Side-chain preferences of a nanobody designed against a GntR family regulator

The starting design is a nanobody (VHH) modelled against a GntR family transcriptional regulator from Streptomycetaceae, possibly a single domain of that protein. All structures and outcomes described here are computed predictions, and none is an experimental measurement. Residues are numbered sequentially along each chain, without an antibody scheme.

Target sequence: MDIDRAEPHWPQVAAEIRRRIGSGTYRAGERLPGTVALAAEFDVSQSTASRALASLRPEGLVYVVSGRGYFVSEAAG

Starting nanobody: DVQLQASGGGSVQAGGSLRLSCVASQNISSIKILGWYRQVPGSQRERVALIIVTYAFSAGSVEGRFTISRDNAKNSIYLQMNNLKPEDSAVYYCRAFNGRPYWGQGTQVTVSS

This is the structural model for those sequences.
């Protein structure tokens, strides 16, 4: 997935994850790719991928299960 | 509890437009996730549009024809439906997600060829 390297990276990663949830590519209750997988897909650091995922929590779009990762909220169902 | 009242359904010829409205019983400005869904008898309810905070999305099957919007001042959610097709005929439901789902009653949309 290509991002605009001249602009901040983590908001673009977050926007694409949000788009996938909004379009139904990622379904409610589904486990999202982890930071390693996202970093590889977007060619960004793991900390960038982590920040992108974390930014979606206050939106109510994702939740964290300790030891399991990020999941799509039932709000998107 | 959020109570929702959907309206704006009706009969229209293919190619026509309709605008659905959904009025909430309380201020919706703090509600981050709002949507429109539709259901035909015998099928599961299908999401056709979703708002996440300020971002609006529509389902692939209606892409480009349906636009969801919100008006926080009027406690209202809208679905603008353009270029309607017979396969869009269904009961349409609005939903607000605020810790749990709250559903409006349906409004029937019937598109004749």
């Amino acid at each position: 997935m290509d991002i605009d390297r001249a602009e901040p990276h983590w908001p673009q990663v977050a926007a694409e994850i949000r788009r996938r949830i909004g379009s139904g590519t990622y379904r409610a209750g589904e486990r999202l790719p982890g930071t390693v997988a996202l970093a590889a897909e977007f060619d960004v650091s793991q900390s960038t991928a982590s920040r992108a995922l974390a930014s979606l929590r206050p939106e109510g779009l994702v939740y964290v299960v300790s030891g399991r990762g990020y999941f799509v909220s039932e709000a998107a169902g | 509890d959020v109570q929702l009242q959907a309206s704006g359904g009706g009969s229209v010829q293919a190619g026509g437009s309709l605008r659905l409205s959904c009025v909430a019983s309380q201020n919706i400005s703090s509600i981050k996730i709002l949507g429109w869904y539709r259901q035909v008898p015998g099928s599961q309810r299908e999401r056709v549009a979703l708002i996440i905070v300020t971002y609006a999305f529509s389902a692939g099957s209606v892409e480009g024809r349906f636009t969801i919007s919100r008006d926080n001042a009027k406690n209202s959610i809208y679905l603008q439906m353009n270029n309607l097709k017979p396969e869009d005929s269904a009961v349409y439901y609005c939903r607000a997600f605020n810790g749990r789902p709250y559903w409006g009653q349906g409004t029937q949309v019937t598109v004749s060829s």

The nanobody's CDR1 places Lys32 beside target Pro58 and Glu59, and Ile33 against Ala75. CDR2 covers the target helix bearing Arg18, Arg19 and Gly22, and reaches Glu59 and Leu61. CDR3 and framework Tyr37 meet the target's last residues, Glu74 to Gly77, while framework Arg47 hydrogen-bonds to the backbone of Ile21, Gly22 and Ala76. All mutations are in the nanobody, and each design is compared with the reference, the best design so far.

1. In the Val53→Leu, Arg95→Lys variant, the predicted interaction with the target is greatly weakened. In the reference, CDR2 Val53 touches target Glu59 and CDR3 Arg95 hydrogen-bonds to the Ala75 backbone. The variant has no reliable pose. Lysine keeps the charge but may lack the necessary reach, or leucine may crowd Glu59.

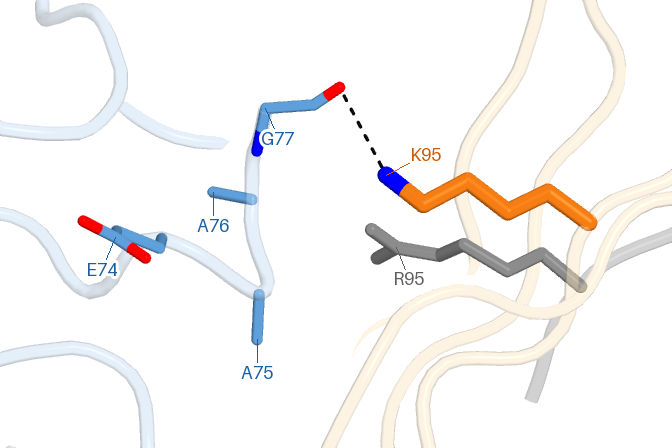
Arg95→Lys near target Glu74 to Gly77, with the old side chain gray, the new one orange and target residues blue. Here and below, any dashes link polar atoms that lie close in one sampled model; the text follows the consensus of the predictions, so the two can differ.

2. When Lys32→His, Ala56→Gly and Asn98→Glu are introduced, predicted binding improves, and this design becomes the reference. His32 keeps lysine's contacts with target Pro58 and Glu59 and adds a hydrogen bond to the Glu59 backbone. Positions 56 and 98 have no lasting target contact before or after. Histidine is thus a plausible contributor, although it is not isolated.

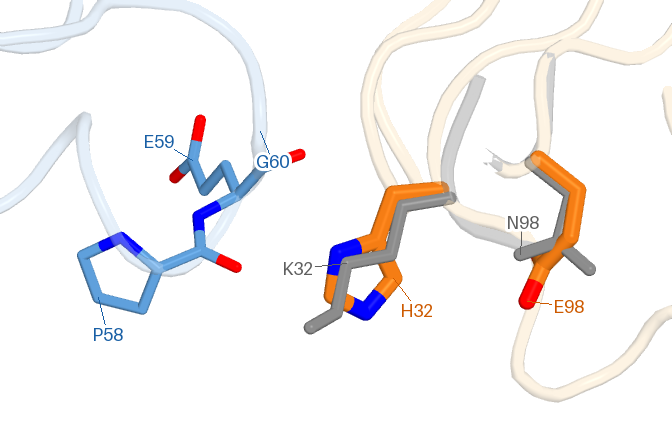
Lys32→His and Asn98→Glu, shown with target Pro58, Glu59 and Gly60.

3. With Tyr55→Pro and Ser58→Trp in place, predicted binding falls sharply. Tyr55 lies against target Arg18 and Ser58 only grazes Ser23, whereas the variant cannot be placed reliably. Proline may distort CDR2, and tryptophan may be too large for this edge.

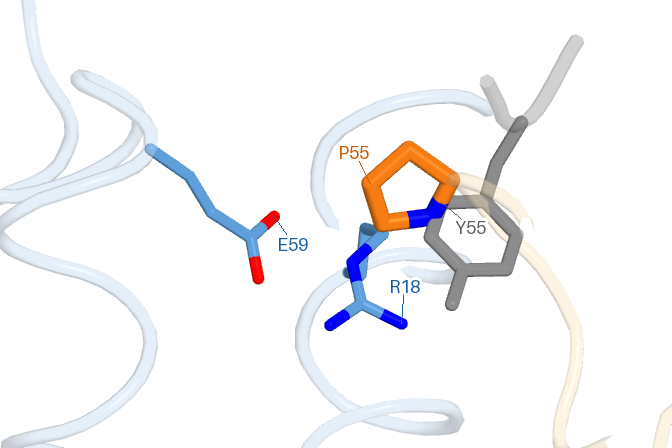
Tyr55→Pro with target Arg18 and Glu59.

4. The Ile52→Phe, Tyr55→Thr variant is expected to bind far more weakly than the reference. Ile52 sits against target Arg18 and Leu61, with Tyr55 also on Arg18. No dependable pose emerges, perhaps because phenylalanine overfills one site while threonine falls short at the other.

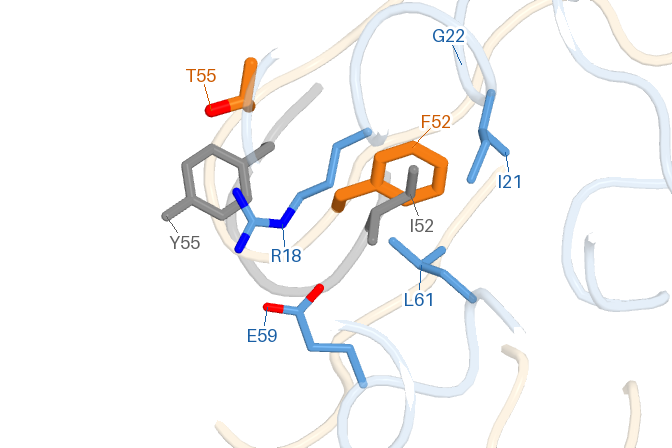
Ile52→Phe and Tyr55→Thr among target Arg18, Gly22, Glu59 and Leu61.

5. For Ile52→Val, Tyr55→Lys and Phe97→Tyr, the prediction is much poorer binding. Val52 retains target Arg18 and Leu61 and also touches Glu59, while CDR3 Tyr97 rests on Glu74 and Ala75 as phenylalanine does. Lys55, however, loses contact with Arg18, plausibly through repulsion between like charges.

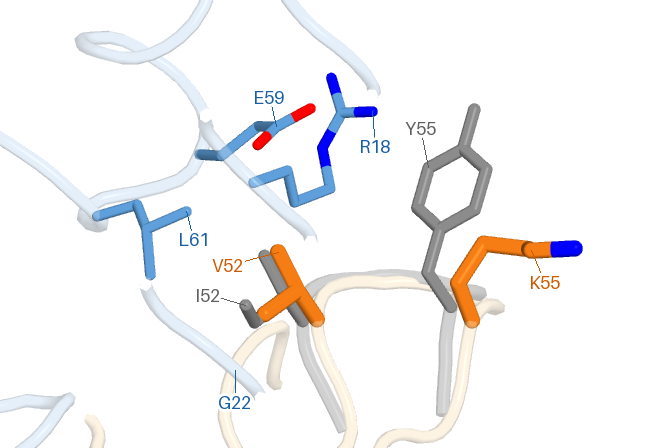
Ile52→Val and Tyr55→Lys near target Arg18, Glu59 and Leu61.

6. What Tyr55→Gln and Phe57→Trp do to predicted binding is weaken it severely. Both original rings touch target Arg18, and Phe57 also covers Arg19 and Gly22. The variant's placement is uncertain; glutamine gives up an aromatic face, and tryptophan may not fit so close to the helix.

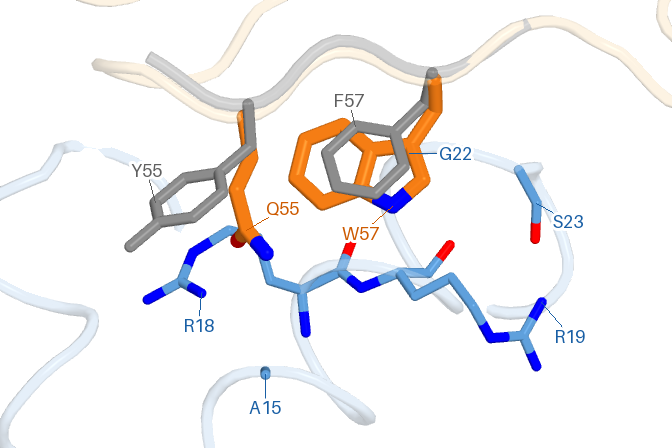
Phe57→Trp and Tyr55→Gln, laid onto the earlier pose, beside target Arg18, Arg19 and Gly22.

7. In the Ile52→Trp, Phe57→Gln, Phe97→Asn variant, the modelled interaction is much weaker, with no trustworthy pose. Bulk is added beside target Leu61, while polar groups replace the rings on Gly22 and Ala75. Any of these could disrupt the nonpolar packing.

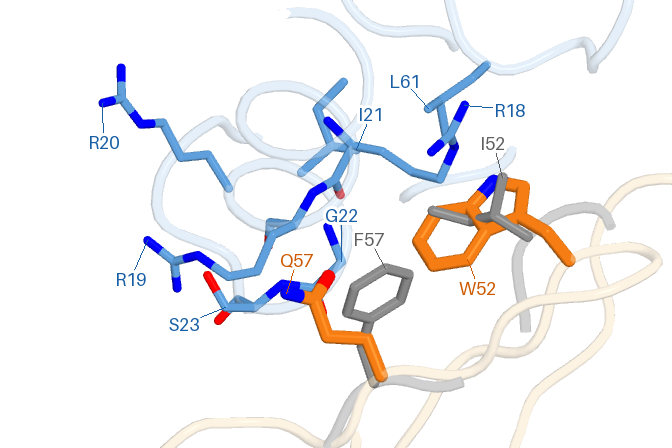
Ile52→Trp and Phe57→Gln, laid onto the earlier pose, near target Arg18, Gly22 and Leu61.

8. Introducing Tyr55→Trp and Phe97→Trp improves predicted binding, and both are carried forward. The partners are unchanged: target Arg18 for position 55, and Glu74 and Ala75 for position 97. Broader rings may cover them more fully, and tryptophan stacks well on arginine, but the contributions are not separated.

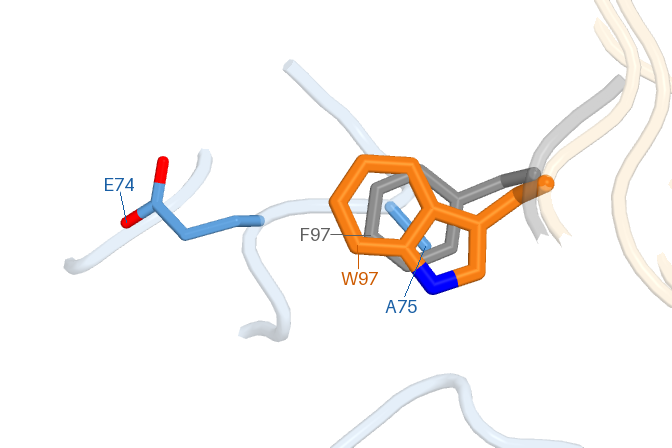
Phe97→Trp against target Glu74 and Ala75.

9. With Val53→Gly and Trp55→Asp in place, predicted binding rises, giving a new reference. Asp55 replaces ring packing with a salt bridge to target Arg18. Gly53 relinquishes valine's contact with Glu59, and the nanobody's His32 exchanges its bonds to the Pro58 and Glu59 backbone for one to the Glu59 side chain. Charge pairing, this rearrangement or both may account for the gain.

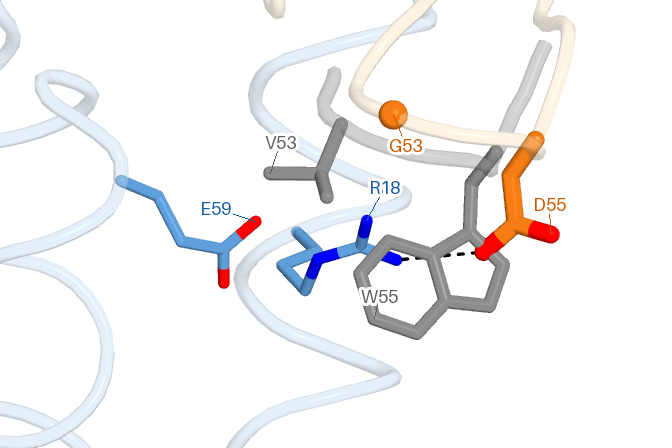
Trp55→Asp and Val53→Gly with target Arg18 and Glu59.

10. The Leu34→Met, Trp97→Phe variant is expected to bind about as well as the reference, which is retained. Neither residue at CDR1 position 34 engages the target steadily, although neighbouring Ile33 gains contact with target Leu61. Phe97 still covers Glu74 and Ala75, suggesting that the smaller ring suffices.

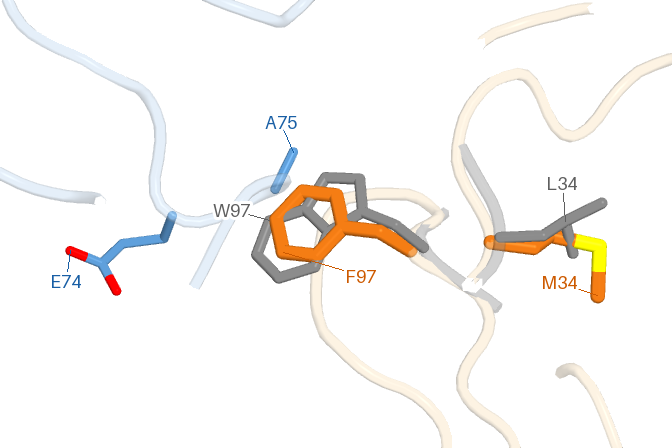
Trp97→Phe and Leu34→Met, shown with target Glu74 and Ala75.

11. The prediction for Leu50→Pro with Arg95→Trp is far poorer binding. In the reference, CDR2 Leu50 touches target Ala76 and Arg95 bonds to the Ala75 backbone. The variant finds no convincing pose. Proline may disturb the local fold, and tryptophan is unlikely to reproduce arginine's hydrogen bond.

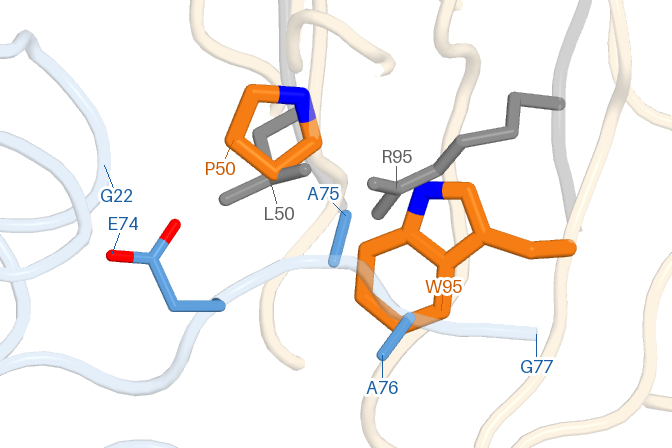
Leu50→Pro and Arg95→Trp near target Ala75, Ala76 and Gly77.

12. Together, Ile52→His and Asp55→Ser weaken predicted binding greatly. Ser55 loses the salt bridge to target Arg18. His52 still touches Arg18 and Leu61 and bonds to Glu59, but lacks the backbone hydrogen bond that Ile52 makes to Arg18 in this reference. The His32 bond to Glu59 and the Leu50 contact with Ala76 also disappear, so the new bond apparently cannot offset the losses.

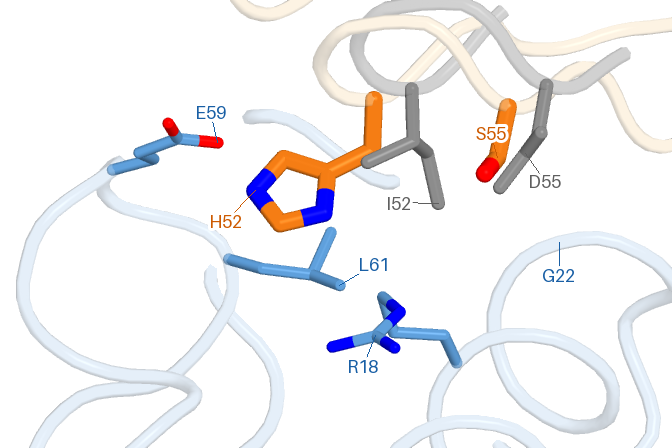
Ile52→His and Asp55→Ser among target Arg18, Glu59 and Leu61.

13. In the His32→Lys, Ile33→Val variant, the predicted interaction is greatly weakened. Val33 keeps isoleucine's contact with target Ala75, but Lys32 merely brushes Pro58 and Glu59, losing histidine's hydrogen bond. This agrees with design 2 and suggests that geometry matters more here than positive charge, although valine may contribute.

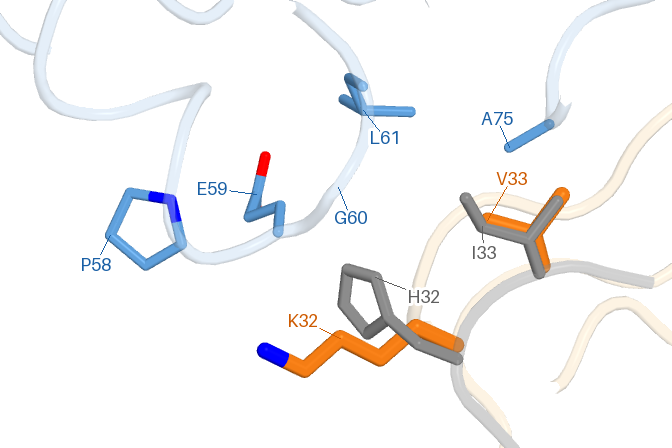
Ile33→Val and His32→Lys near target Pro58, Glu59 and Ala75.

14. When Phe57→Asn and Arg95→Ile are introduced, predicted binding is much weaker and the pose is unresolved. Asparagine removes the ring from target Arg19 and Gly22, and isoleucine's side chain cannot hydrogen-bond to the Ala75 backbone. Either loss could be responsible.

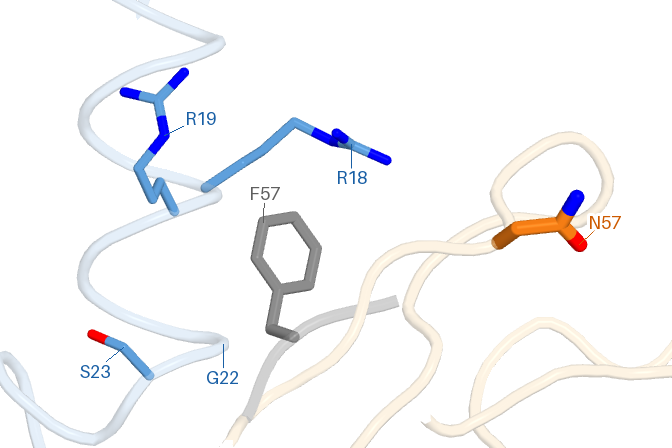
Phe57→Asn, laid onto the earlier pose, beside target Arg19 and Gly22.

15. With Ile52→Arg and Ala59→Ile in place, predicted binding falls steeply, leaving no reliable pose. Arginine brings a long, positive side chain to the site beside target Arg18 and Leu61. It seems the likelier cause, since the nanobody's Ala59 only skims Ser23, though added bulk there may also matter.

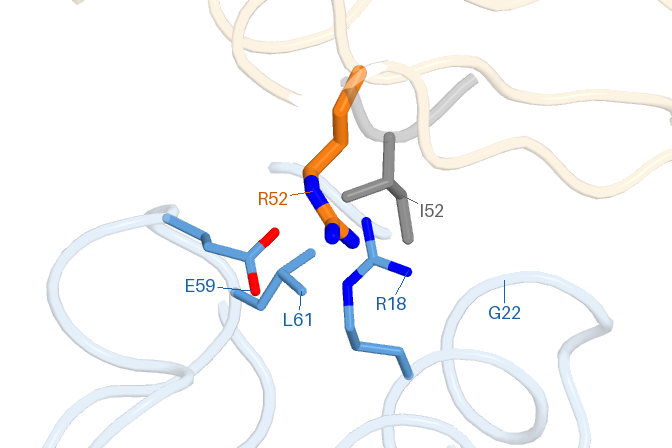
Ile52→Arg, laid onto the earlier pose, near target Arg18, Glu59 and Leu61.

16. The Thr54→Glu, Ser58→Ala, Trp97→Phe variant is expected to bind on a par with the reference, and is not carried forward. CDR2 position 54 still has no steady partner, and Ala58 grazes target Ser23 as serine does. Phenylalanine again preserves the contacts with Glu74 and Ala75.

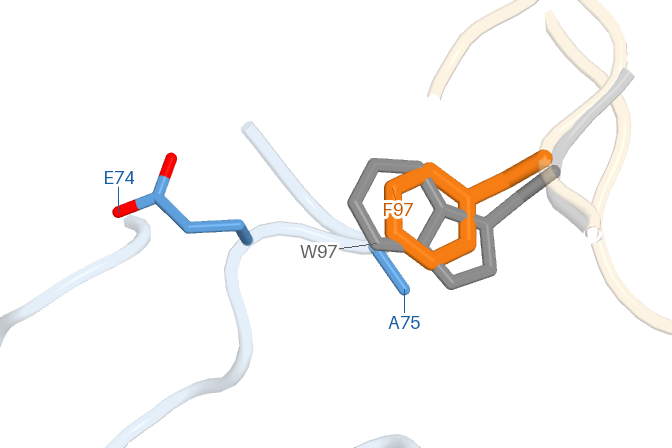
Trp97→Phe with target Glu74 and Ala75.

17. For Ser58→Arg with Arg95→Val, the prediction is much poorer binding, without a credible pose. Valine cannot supply the side-chain bond to target Ala75, and arginine adds bulk and charge near Ser23. Every design replacing Arg95 fares badly, although each carries another mutation.

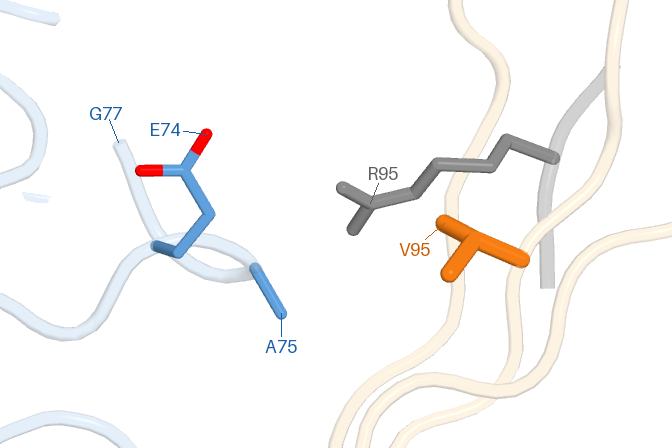
Arg95→Val near target Glu74, Ala75 and Gly77.

18. His32→Arg, Asp55→Gln and Phe57→Lys together weaken predicted binding severely. They replace the residues that bond to target Glu59, pair with Arg18 and cover Arg19 and Gly22, and the variant cannot be placed with confidence. Removing an acid and adding lysine probably suits this arginine-rich helix poorly.

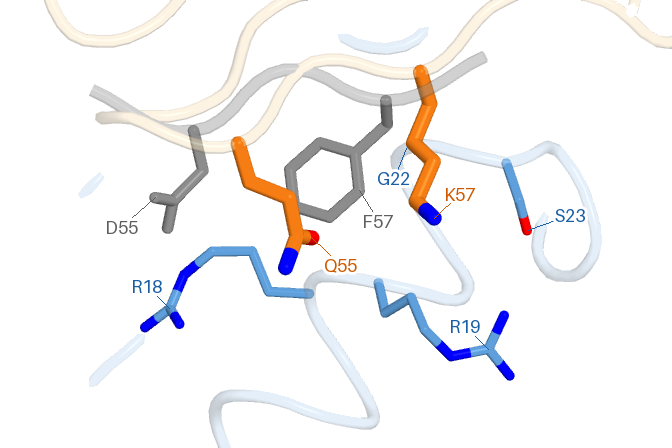
Phe57→Lys and Asp55→Gln beside target Arg18, Arg19 and Gly22.

The best design overall is design 9, which has a confidently modelled interface and is predicted to bind far better than the start. Relative to the start, it carries Lys32→His, Val53→Gly, Tyr55→Asp, Ala56→Gly, Phe97→Trp and Asn98→Glu.

Final nanobody: DVQLQASGGGSVQAGGSLRLSCVASQNISSIHILGWYRQVPGSQRERVALIIGTDGFSAGSVEGRFTISRDNAKNSIYLQMNNLKPEDSAVYYCRAWEGRPYWGQGTQVTVSS

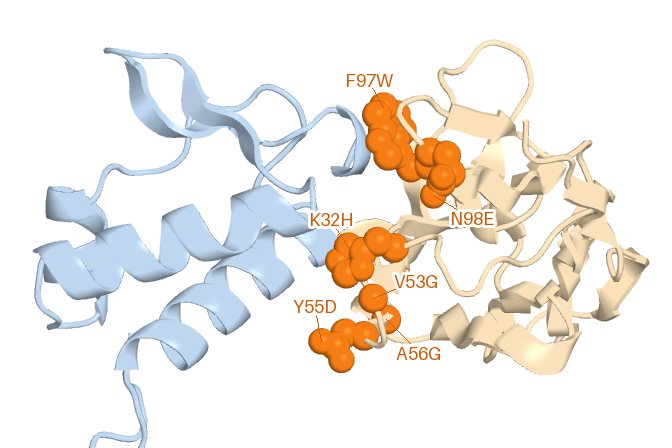
The final complex, with the target pale blue, the nanobody pale orange and side chains differing from the start as orange spheres.

Because the mutations come in groups, the preferences at individual positions remain inferences. Against the target's Arg18 helix, the predictions favor aspartate at nanobody position 55, with a large aromatic ring as an alternative, isoleucine at 52 between Arg18 and Leu61, and phenylalanine at 57 over Arg19 and Gly22. Target Glu59 is best served by histidine at 32, accompanied by glycine at 53. At the target's end, they favor arginine at 95 for the Ala75 backbone and tryptophan or phenylalanine at 97 over Glu74 and Ala75. Ile33 and Leu50 add nonpolar contact there, and Tyr37 and Arg47 bond to the target backbone, although neither of the latter is varied.

Positions 34 and 54 appear tolerant, as does a small residue at 58. The predictions argue against positive charge facing Arg18 and Arg19, short neutral polar residues at 55, bulk at 52 or 58, proline in CDR2, and replacement of Phe57 or Arg95.